# Fitting a nanobody to a helical site on CV_3079

Leucine and arginine ask different things of a binding partner: one favors a nonpolar cover, while the other needs water or polar partners for its charge. The two sit side by side on a helical face of the MPN domain of UPF0758 protein CV_3079 from Chromobacterium violaceum, the target of this 118-residue nanobody. All structures and outcomes here are computed, and none is confirmed by experiment.

Target sequence: ALSSPQQVRDYLRLSIGRREVETFVVIFLSAQNRLIEVEEVFKGTLTETRVYPREVLRRALRHNAAALIIAHNHPSGVSEPSSADRVLTDTLKRALELVDIRLLDHFVVTGGHAESFAERGWL

Starting nanobody: QVQLQESGGGLVQAGGSLRLSCAASAANIDGFLLGWYRQAPGKERAAAAAALDSDHTWAADSVKGRFTISRDNAKNTVYLQMNSLKPEDTAVYYCAAIGLRPGQEDYWGQGTQVTVSS

Co-folded model of the target and the binder:
């Protein structure tokens, strides 16, 4: 179960943190913060053109989600978010606000670490 | 640069209907999430309805079942059909286009007044 921030971090590190290919994951949550679904939205070399905010929104609307957590891994092992990660996150935050969906956090994960946008004040 | 122009607002009795239009000029709306915010007197702006495309739309609980959003990409226009209007729907309605692609900015219209008399 994903009932706490630490459980979310642990789940993400174990599921995608050690992958050799960049994988972008969305955790869809209900209005009661219960898990609806976890989906891998993209695999491959991460560029601004490969993760599509439109696809994230489409899936959020199909799930009738009230909140999202997004995450991706860095195969390099460096958990520092890139400028592209920040632009994507800002785009999603602005778009999700128009449909009244909260973007709770964005984690950048490696095998040993999960770096939170929210803890940095970026969300 | 996208410019958004709302039309269709006005005075209507409770139980009545209005259809708001938002025409986009200067750019294709294809890459945008389109929607409507509303702001009642003395209250903060709140999202009312949005359309990602013809098949994926959203409406706030307070208007669900009464308001229907649609978009016509060929005409660069988004519509808000407002049925069974209530006095609490009285607000300025703003069209918005939220950029979903790199380099796209967000755009807002000037707003159109909707007044629902009891």
């Amino acid at each position: 179960a994903l009932s706490s921030p630490q459980q979310v971090r642990d789940y993400l590190r174990l599921s995608i943190g050690r992958r050799e290919v960049e994988t972008f994951v969305v955790i869809f949550l209900s209005a009661q913060n219960r898990l609806i679904e976890v989906e891998e939205v993209f695999k491959g070399t991460l560029t601004e053109t490969r993760v599509y905010p439109r696809e994230v929104l489409r899936r959020a609307l199909r799930h009738n989600a009230a909140a999202l957590i997004i995450a991706h891994n860095h195969p390099s092992g460096v958990s520092e978010p890139s400028s592209a990660d920040r632009v994507l996150t800002d785009t999603l935050k602005r778009a999700l606000e128009l449909v009244d969906i909260r973007l709770l956090d964005h984690f950048v994960v490696t095998g040993g670490h999960a770096e939170s946008f929210a803890e940095r004040g970026w969300l | 640069q996208v410019q958004l122009q709302e039309s269709g607002g006005g005075l209507v009795q409770a139980g009545g209907s209005l259809r708001l239009s938002c025409a986009a000029s200067a750019a294709n709306i294809d890459g945008f999430l389109l929607g409507w915010y509303r702001q009642a007197p003395g209250k903060e702006r709140a999202a009312a309805a949005a359309a990602l495309d013809s098949d994926h739309t959203w409406a706030a609980d307070s208007v669900k079942g009464r308001f229907t959003i649609s978009r016509d990409n060929a005409k660069n226009t988004v519509y808000l059909q407002m049925n069974s209007l209530k006095p609490e729907d009285t607000a300025v309605y703003y069209c918005a286009a939220i950029g979903l692609r790199p380099g796209q900015e967000d755009y807002w219209g000037q707003g159109t007044q909707v007044t629902v008399s009891s």

Numbering is sequential along each chain and follows no antibody scheme. The site spans two helical stretches of the target, P53 to R62 and V87 to V99, plus loop residue D100. The binder meets it with its framework and three binding loops, CDR1 to CDR3. Each variant is made from the best design so far, called the parent, and compared with it.

## The loops facing the helices

Is L33A, in CDR1, predicted to give a better binder than the parent?

No, the model makes it a poorer one. Binder L33 rests against target A95 and L98, whereas alanine only grazes L98. Binder D53 gains a salt bridge to target R58, and binder Q104 a backbone hydrogen bond to target R94, but these apparently cannot repay the packing lost here and at binder L52 and L100.

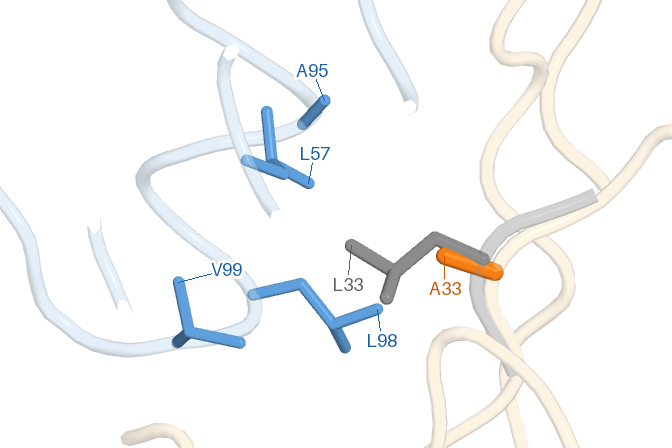
L33A, with the old side chain gray, the new one orange, and target L57, A95, L98 and V99 blue. In every panel, a dashed line is a polar contact in that particular model; only those that persist from model to model count as bonds in the text.

Will G99S, in CDR3, let the binder engage the target more strongly?

Yes, predicted binding is stronger, and this variant becomes the parent. The serine itself only brushes target T91. Nearby, binder P102 gains contact with target L88, while binder L100 leaves target L57. Serine is less flexible than glycine, so the benefit may come from shaping the loop.

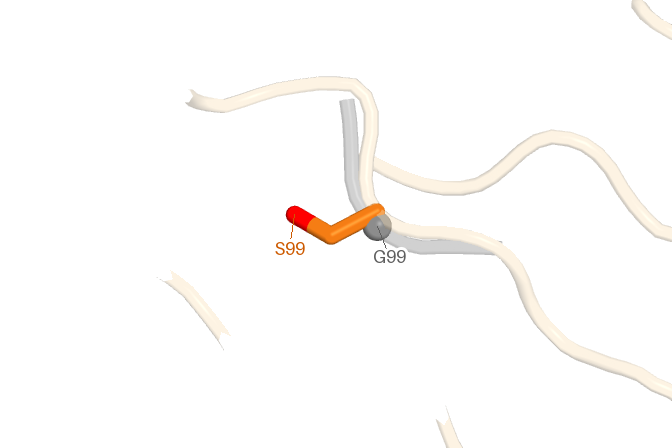
G99S, with no target residue near enough to be drawn.

True or false: D30R+A50H+L52G+D106G, spanning all three loops, would boost affinity.

False; predicted affinity falls sharply. The model cannot place this variant reliably, leaving only the parent's contacts as clues. There, binder D30 and L52 engage target R54, binder A50 meets target L98, and binder D106 pairs with target R94. Lost packing, crowding and a more positive surface facing arginines could all contribute.

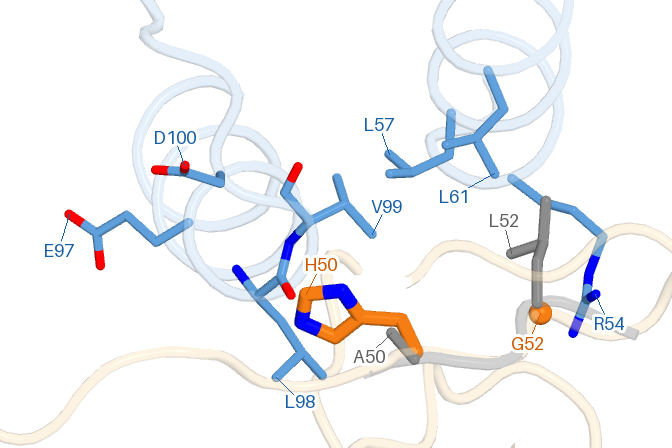
L52G and A50H laid onto the parent's pose, near target R54, L57, L61 and L98.

Does L100S, in CDR3, make the association less stable?

Yes, the modelled association is far less stable, with no dependable binding arrangement. In the parent, binder L100 covers target P53 and R54. A small, polar serine probably cannot replace leucine against the proline ring and the arginine's hydrocarbon stem.

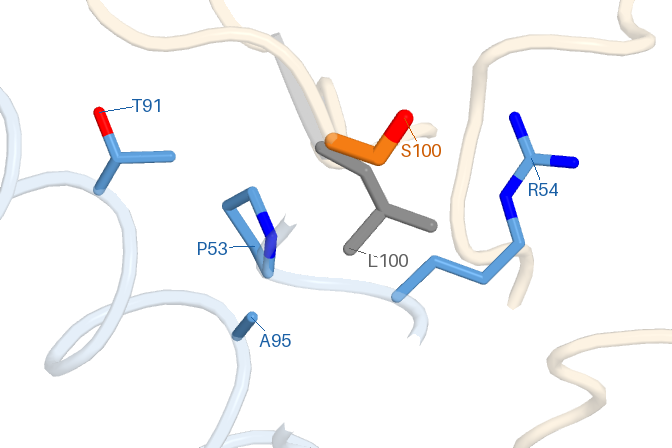
L100S beside target P53, R54, T91 and A95.

Before I98Y goes on the order sheet, does this CDR3 mutation hurt binding?

Yes, predicted binding suffers badly. Binder I98 lies against target R94, A95 and L98, and tyrosine keeps only the last. Binder A47 and A50 also lose target L98, while binder L33 trades target A95 for L57. The large ring seems to disturb the fit of its neighbors.

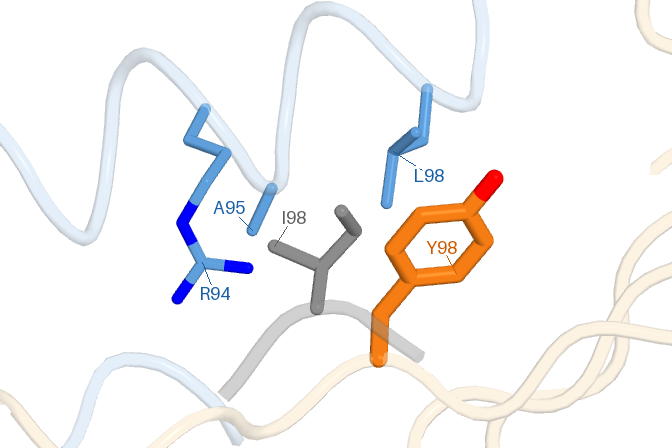
Binder mutation I98Y beside target R94, A95 and L98.

## Around the target's arginines

Does G31N+D55V+S99G+D106S leave the target bound more firmly than the parent does?

No, less firmly in the prediction. Binder position 31 in CDR1 still skims target R54, and position 55 in CDR2 still has no lasting contact. In CDR3, D106S removes the salt bridge to target R94, and S99G undoes the earlier gain. Binder L100 also loses target P53, although binder G103 gains a backbone hydrogen bond to target T91. The CDR3 mutations are the likeliest causes, but their shares cannot be separated.

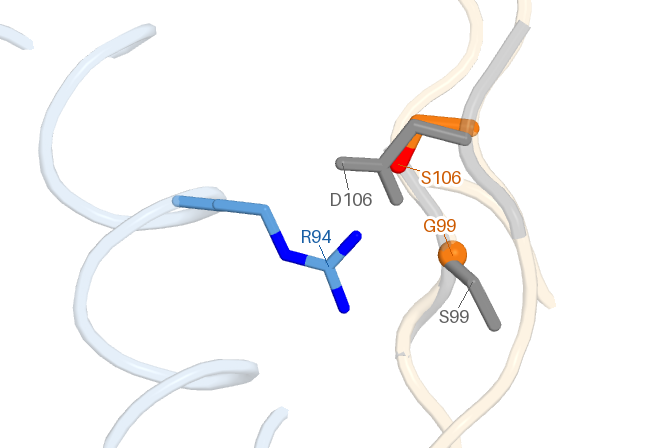
D106S and S99G, shown with target R94.

Is the F32R+L52V+H56K+D106A variant a better binder than the parent?

No, it is predicted to be much poorer, and its pose shifts. In CDR2, V52 keeps the backbone hydrogen bond to target R54 but packs only against L57, and binder position 56 trades target R58 for L61. Binder R32 in CDR1, like the phenylalanine, hardly reaches the target. D106A removes the salt bridge to target R94, and binder D30 and I98 lose contacts too. Added positive charge plausibly compounds the thinner packing.

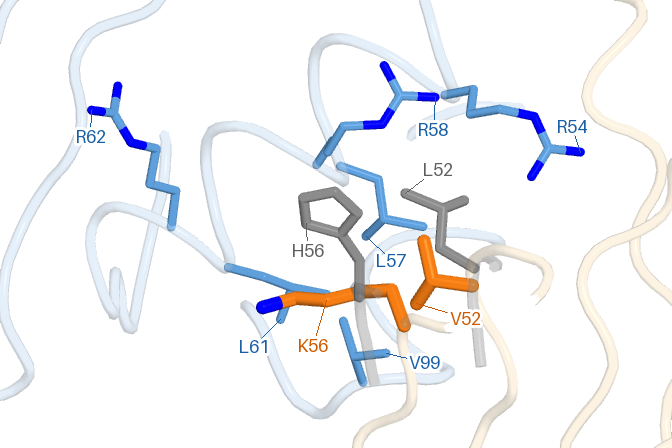
L52V and H56K among target R54, L57, R58, L61 and R62.

Will L52Y alone, in CDR2, let the binder engage the target more strongly?

No, far less strongly according to the model, which finds no convincing placement. Binder L52 normally nestles among target R54, L57 and R58, with a backbone hydrogen bond to R54. Tyrosine is longer, flatter and polar at its tip, and probably cannot fit the same space.

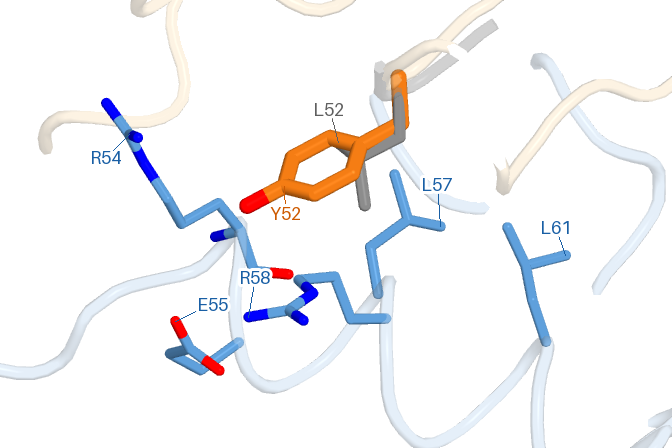
L52Y beside target R54, E55, L57, R58 and L61.

True or false: L52W+D53L+L100G+R101A, in CDR2 and CDR3, would raise affinity.

False; computed affinity drops steeply, and the new contacts are too uncertain to read. Binder D53 and R101 make only glancing contacts in the parent, whereas binder L52 and L100 both press against target R54. Each leucine has already proved sensitive alone, so enlarging one and removing the other is a likely explanation.

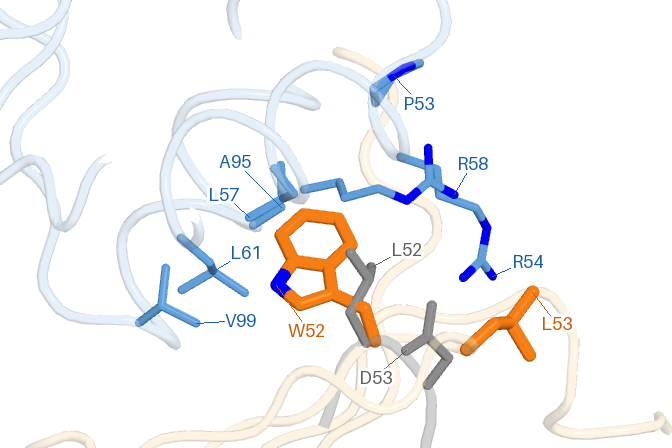
L52W and D53L laid onto the parent's pose, near target R54, L57, R58 and L61.

## Target L98 and its surroundings

Does binder mutation I98L, which only moves a side-chain branch, make the association less stable?

Yes, predicted stability falls, though less than with tyrosine. The new leucine keeps target L98 but loses R94 and A95. Binder framework residues Y37 and A47 stop packing against target L98, with Y37 hydrogen bonding to its backbone instead. Binder L33 moves from target A95 to L57, and binder L100 picks up A95. Shape appears to matter here even when size and hydrophobicity are preserved.

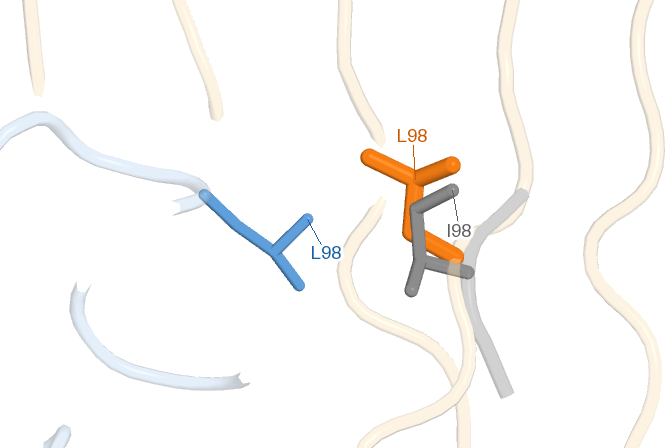
Binder mutation I98L beside target L98, with the parent laid onto the variant's pose.

Before ordering G35S, in CDR1, should we expect it to hurt binding?

Yes, modelled binding suffers greatly. Binder G35 just grazes target L98, and serine makes no lasting contact. Binder Y37 and A47 lose their hold on that leucine and binder L33 slips from target A95 to L57, despite a new backbone hydrogen bond between binder S99 and target R94. Glycine probably serves by leaving room for the target's side chain.

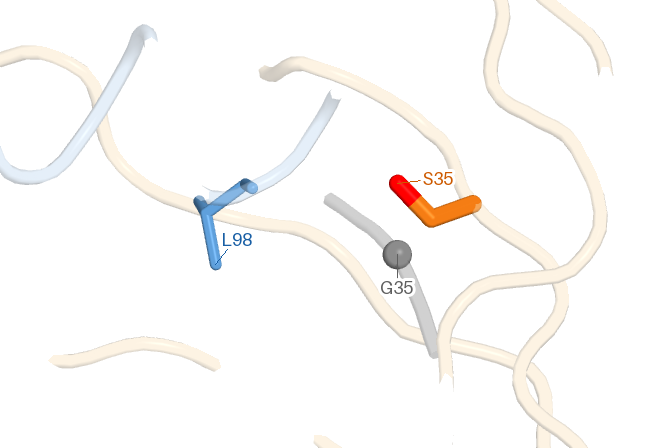
G35S beside target L98.

Does H56D+W58F+R101I+Q104G leave the target held more firmly than the parent does?

Yes, more firmly by prediction, and all four mutations pass into the new parent. In CDR2, D56 forms a salt bridge with target R62, replacing histidine's contact with target R58. Binder F58 gives up tryptophan's contact with target L61 and its hydrogen bond to the V99 backbone, but keeps packing against target V99 and D100 and adds L98. In CDR3, positions 101 and 104 remain marginal contacts. Binder L33 also gains target V99, and binder G103 makes a backbone hydrogen bond to target T91. Better charge matching and packing are both plausible, but no single mutation can take the credit.

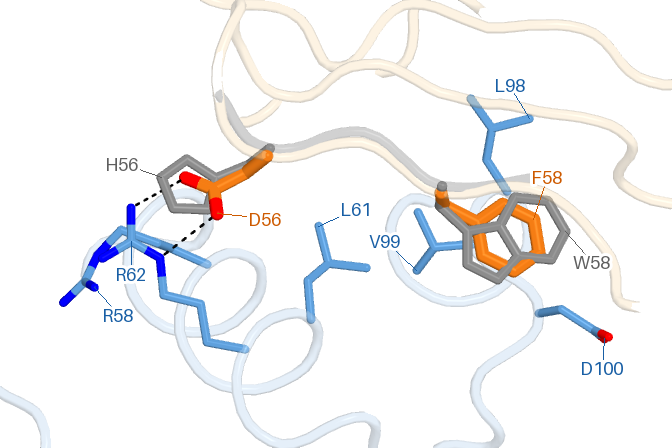
W58F and H56D with target R58, L61, R62, L98, V99 and D100.

## Across the binding face

Is L33A+L52A+I98L+G103E expected to give a better binder than this parent?

No, the prediction is far poorer, with no trustworthy pose. The alanines shorten two binder leucines that together cover both target helices. In CDR3, I98L reshapes a packing residue, and G103E replaces the glycine bonded to target T91. L33A and I98L were each unfavorable alone, so the losses probably accumulate.

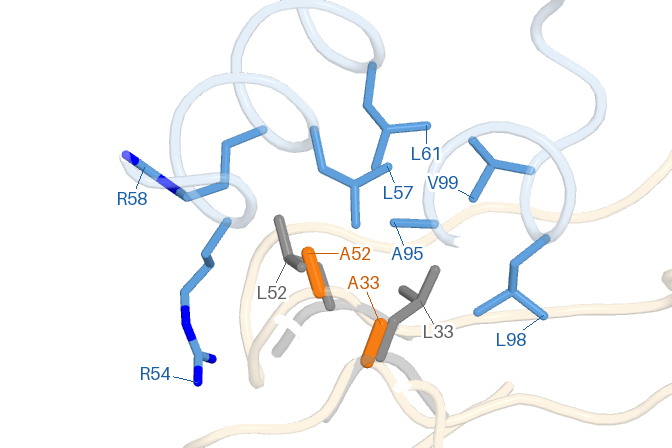
L52A and L33A with target R54, L57, R58, L61, A95, L98 and V99.

Will D30A+G35M+S99Y+G103Y, in CDR1 and CDR3, strengthen engagement?

No, predicted engagement is much weaker, and the binder docks differently. In the parent, binder D30 and G103 make backbone hydrogen bonds to target R54 and T91. Now binder A30 has no steady partner, M35 meets target D10 and Y11, and the new tyrosines meet target R34 and L2. Bulk at three small positions may prevent the original fit.

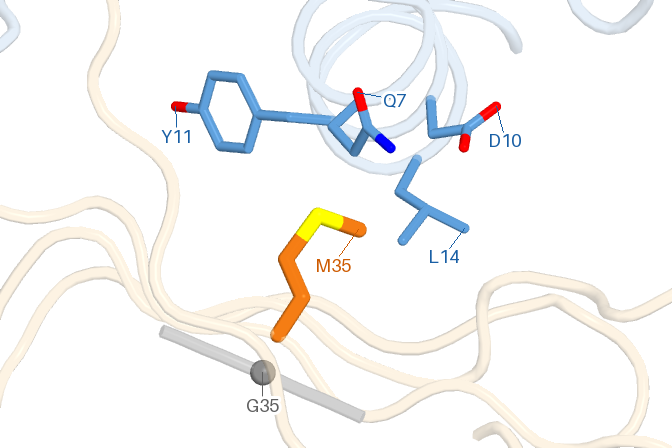
G35M near target Q7, D10, Y11 and L14, with the parent laid onto the variant's pose.

True or false: P102I, in CDR3, would boost affinity.

False; predicted affinity stays about level, so the parent keeps proline. Isoleucine preserves the contacts with target P53 and L88 and adds V87. Either nonpolar side chain seems to suit this patch, and the contacts do not explain why the extra one brings no gain.

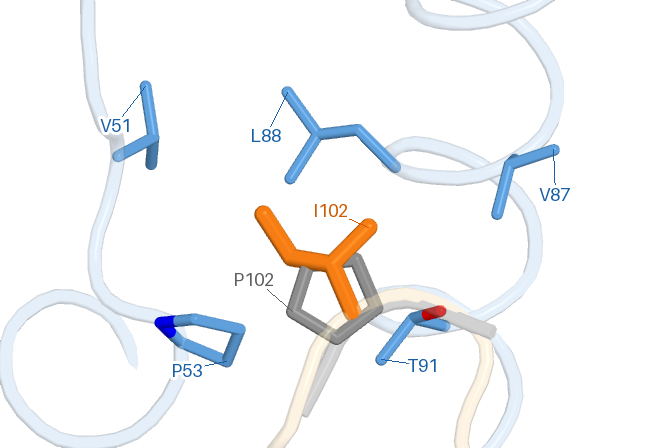
P102I among target V51, P53, V87, L88 and T91.

Does L33M+A50L+L52R+S99G, across the three loops, destabilize the association?

Yes, the computed association is far less stable, and the binder sits elsewhere. Binder positions 33 and 50 leave target L98 for Y11, binder G99 only skims the new surface, and binder R52 forms a salt bridge with target E37. At the original site, that arginine would face target R54 and R58, while leucine at binder position 50 might crowd target L98. Either could contribute, as could the loss of binder S99.

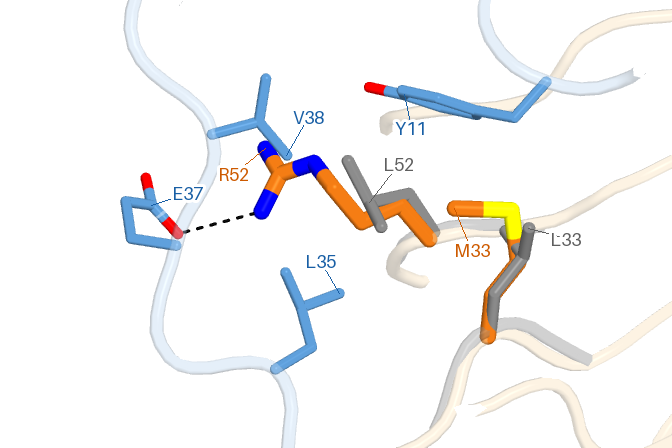
L52R and L33M near target Y11, L35, E37 and V38, with the parent laid onto the variant's pose.

## The whole interface

The best design carries H56D+W58F+G99S+R101I+Q104G. It is predicted to bind far better than the starting nanobody, with a confidently modelled interface.

Its sequence: QVQLQESGGGLVQAGGSLRLSCAASAANIDGFLLGWYRQAPGKERAAAAAALDSDDTFAADSVKGRFTISRDNAKNTVYLQMNSLKPEDTAVYYCAAISLIPGGEDYWGQGTQVTVSS

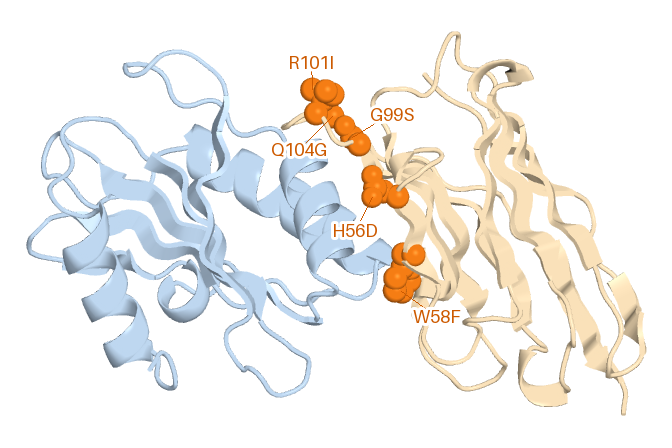
The final complex, with the target pale blue, the binder pale orange, and side chains that differ from the start as orange spheres.

The predictions favor a closely fitted nonpolar surface around target L98, built from binder L33, Y37, A47, A50, F58 and I98, with G35 apparently leaving room. Binder position 98 prefers isoleucine to leucine or tyrosine. On the other helix, the favored cover is leucine at binder positions 52 and 100. In CDR3, serine is preferred to glycine at 99, while 102 accepts proline or isoleucine.

Around this core, the favored design pairs binder D56 and D106 with target R62 and R94, and makes backbone hydrogen bonds through binder D30 and G103, although none of these positions was changed alone. The predictions argue against shrinking the packing leucines, placing tyrosine at binder 52 or 98, or adding a side chain at 35. More tentatively, they also disfavor extra positive charge opposite the target's arginines.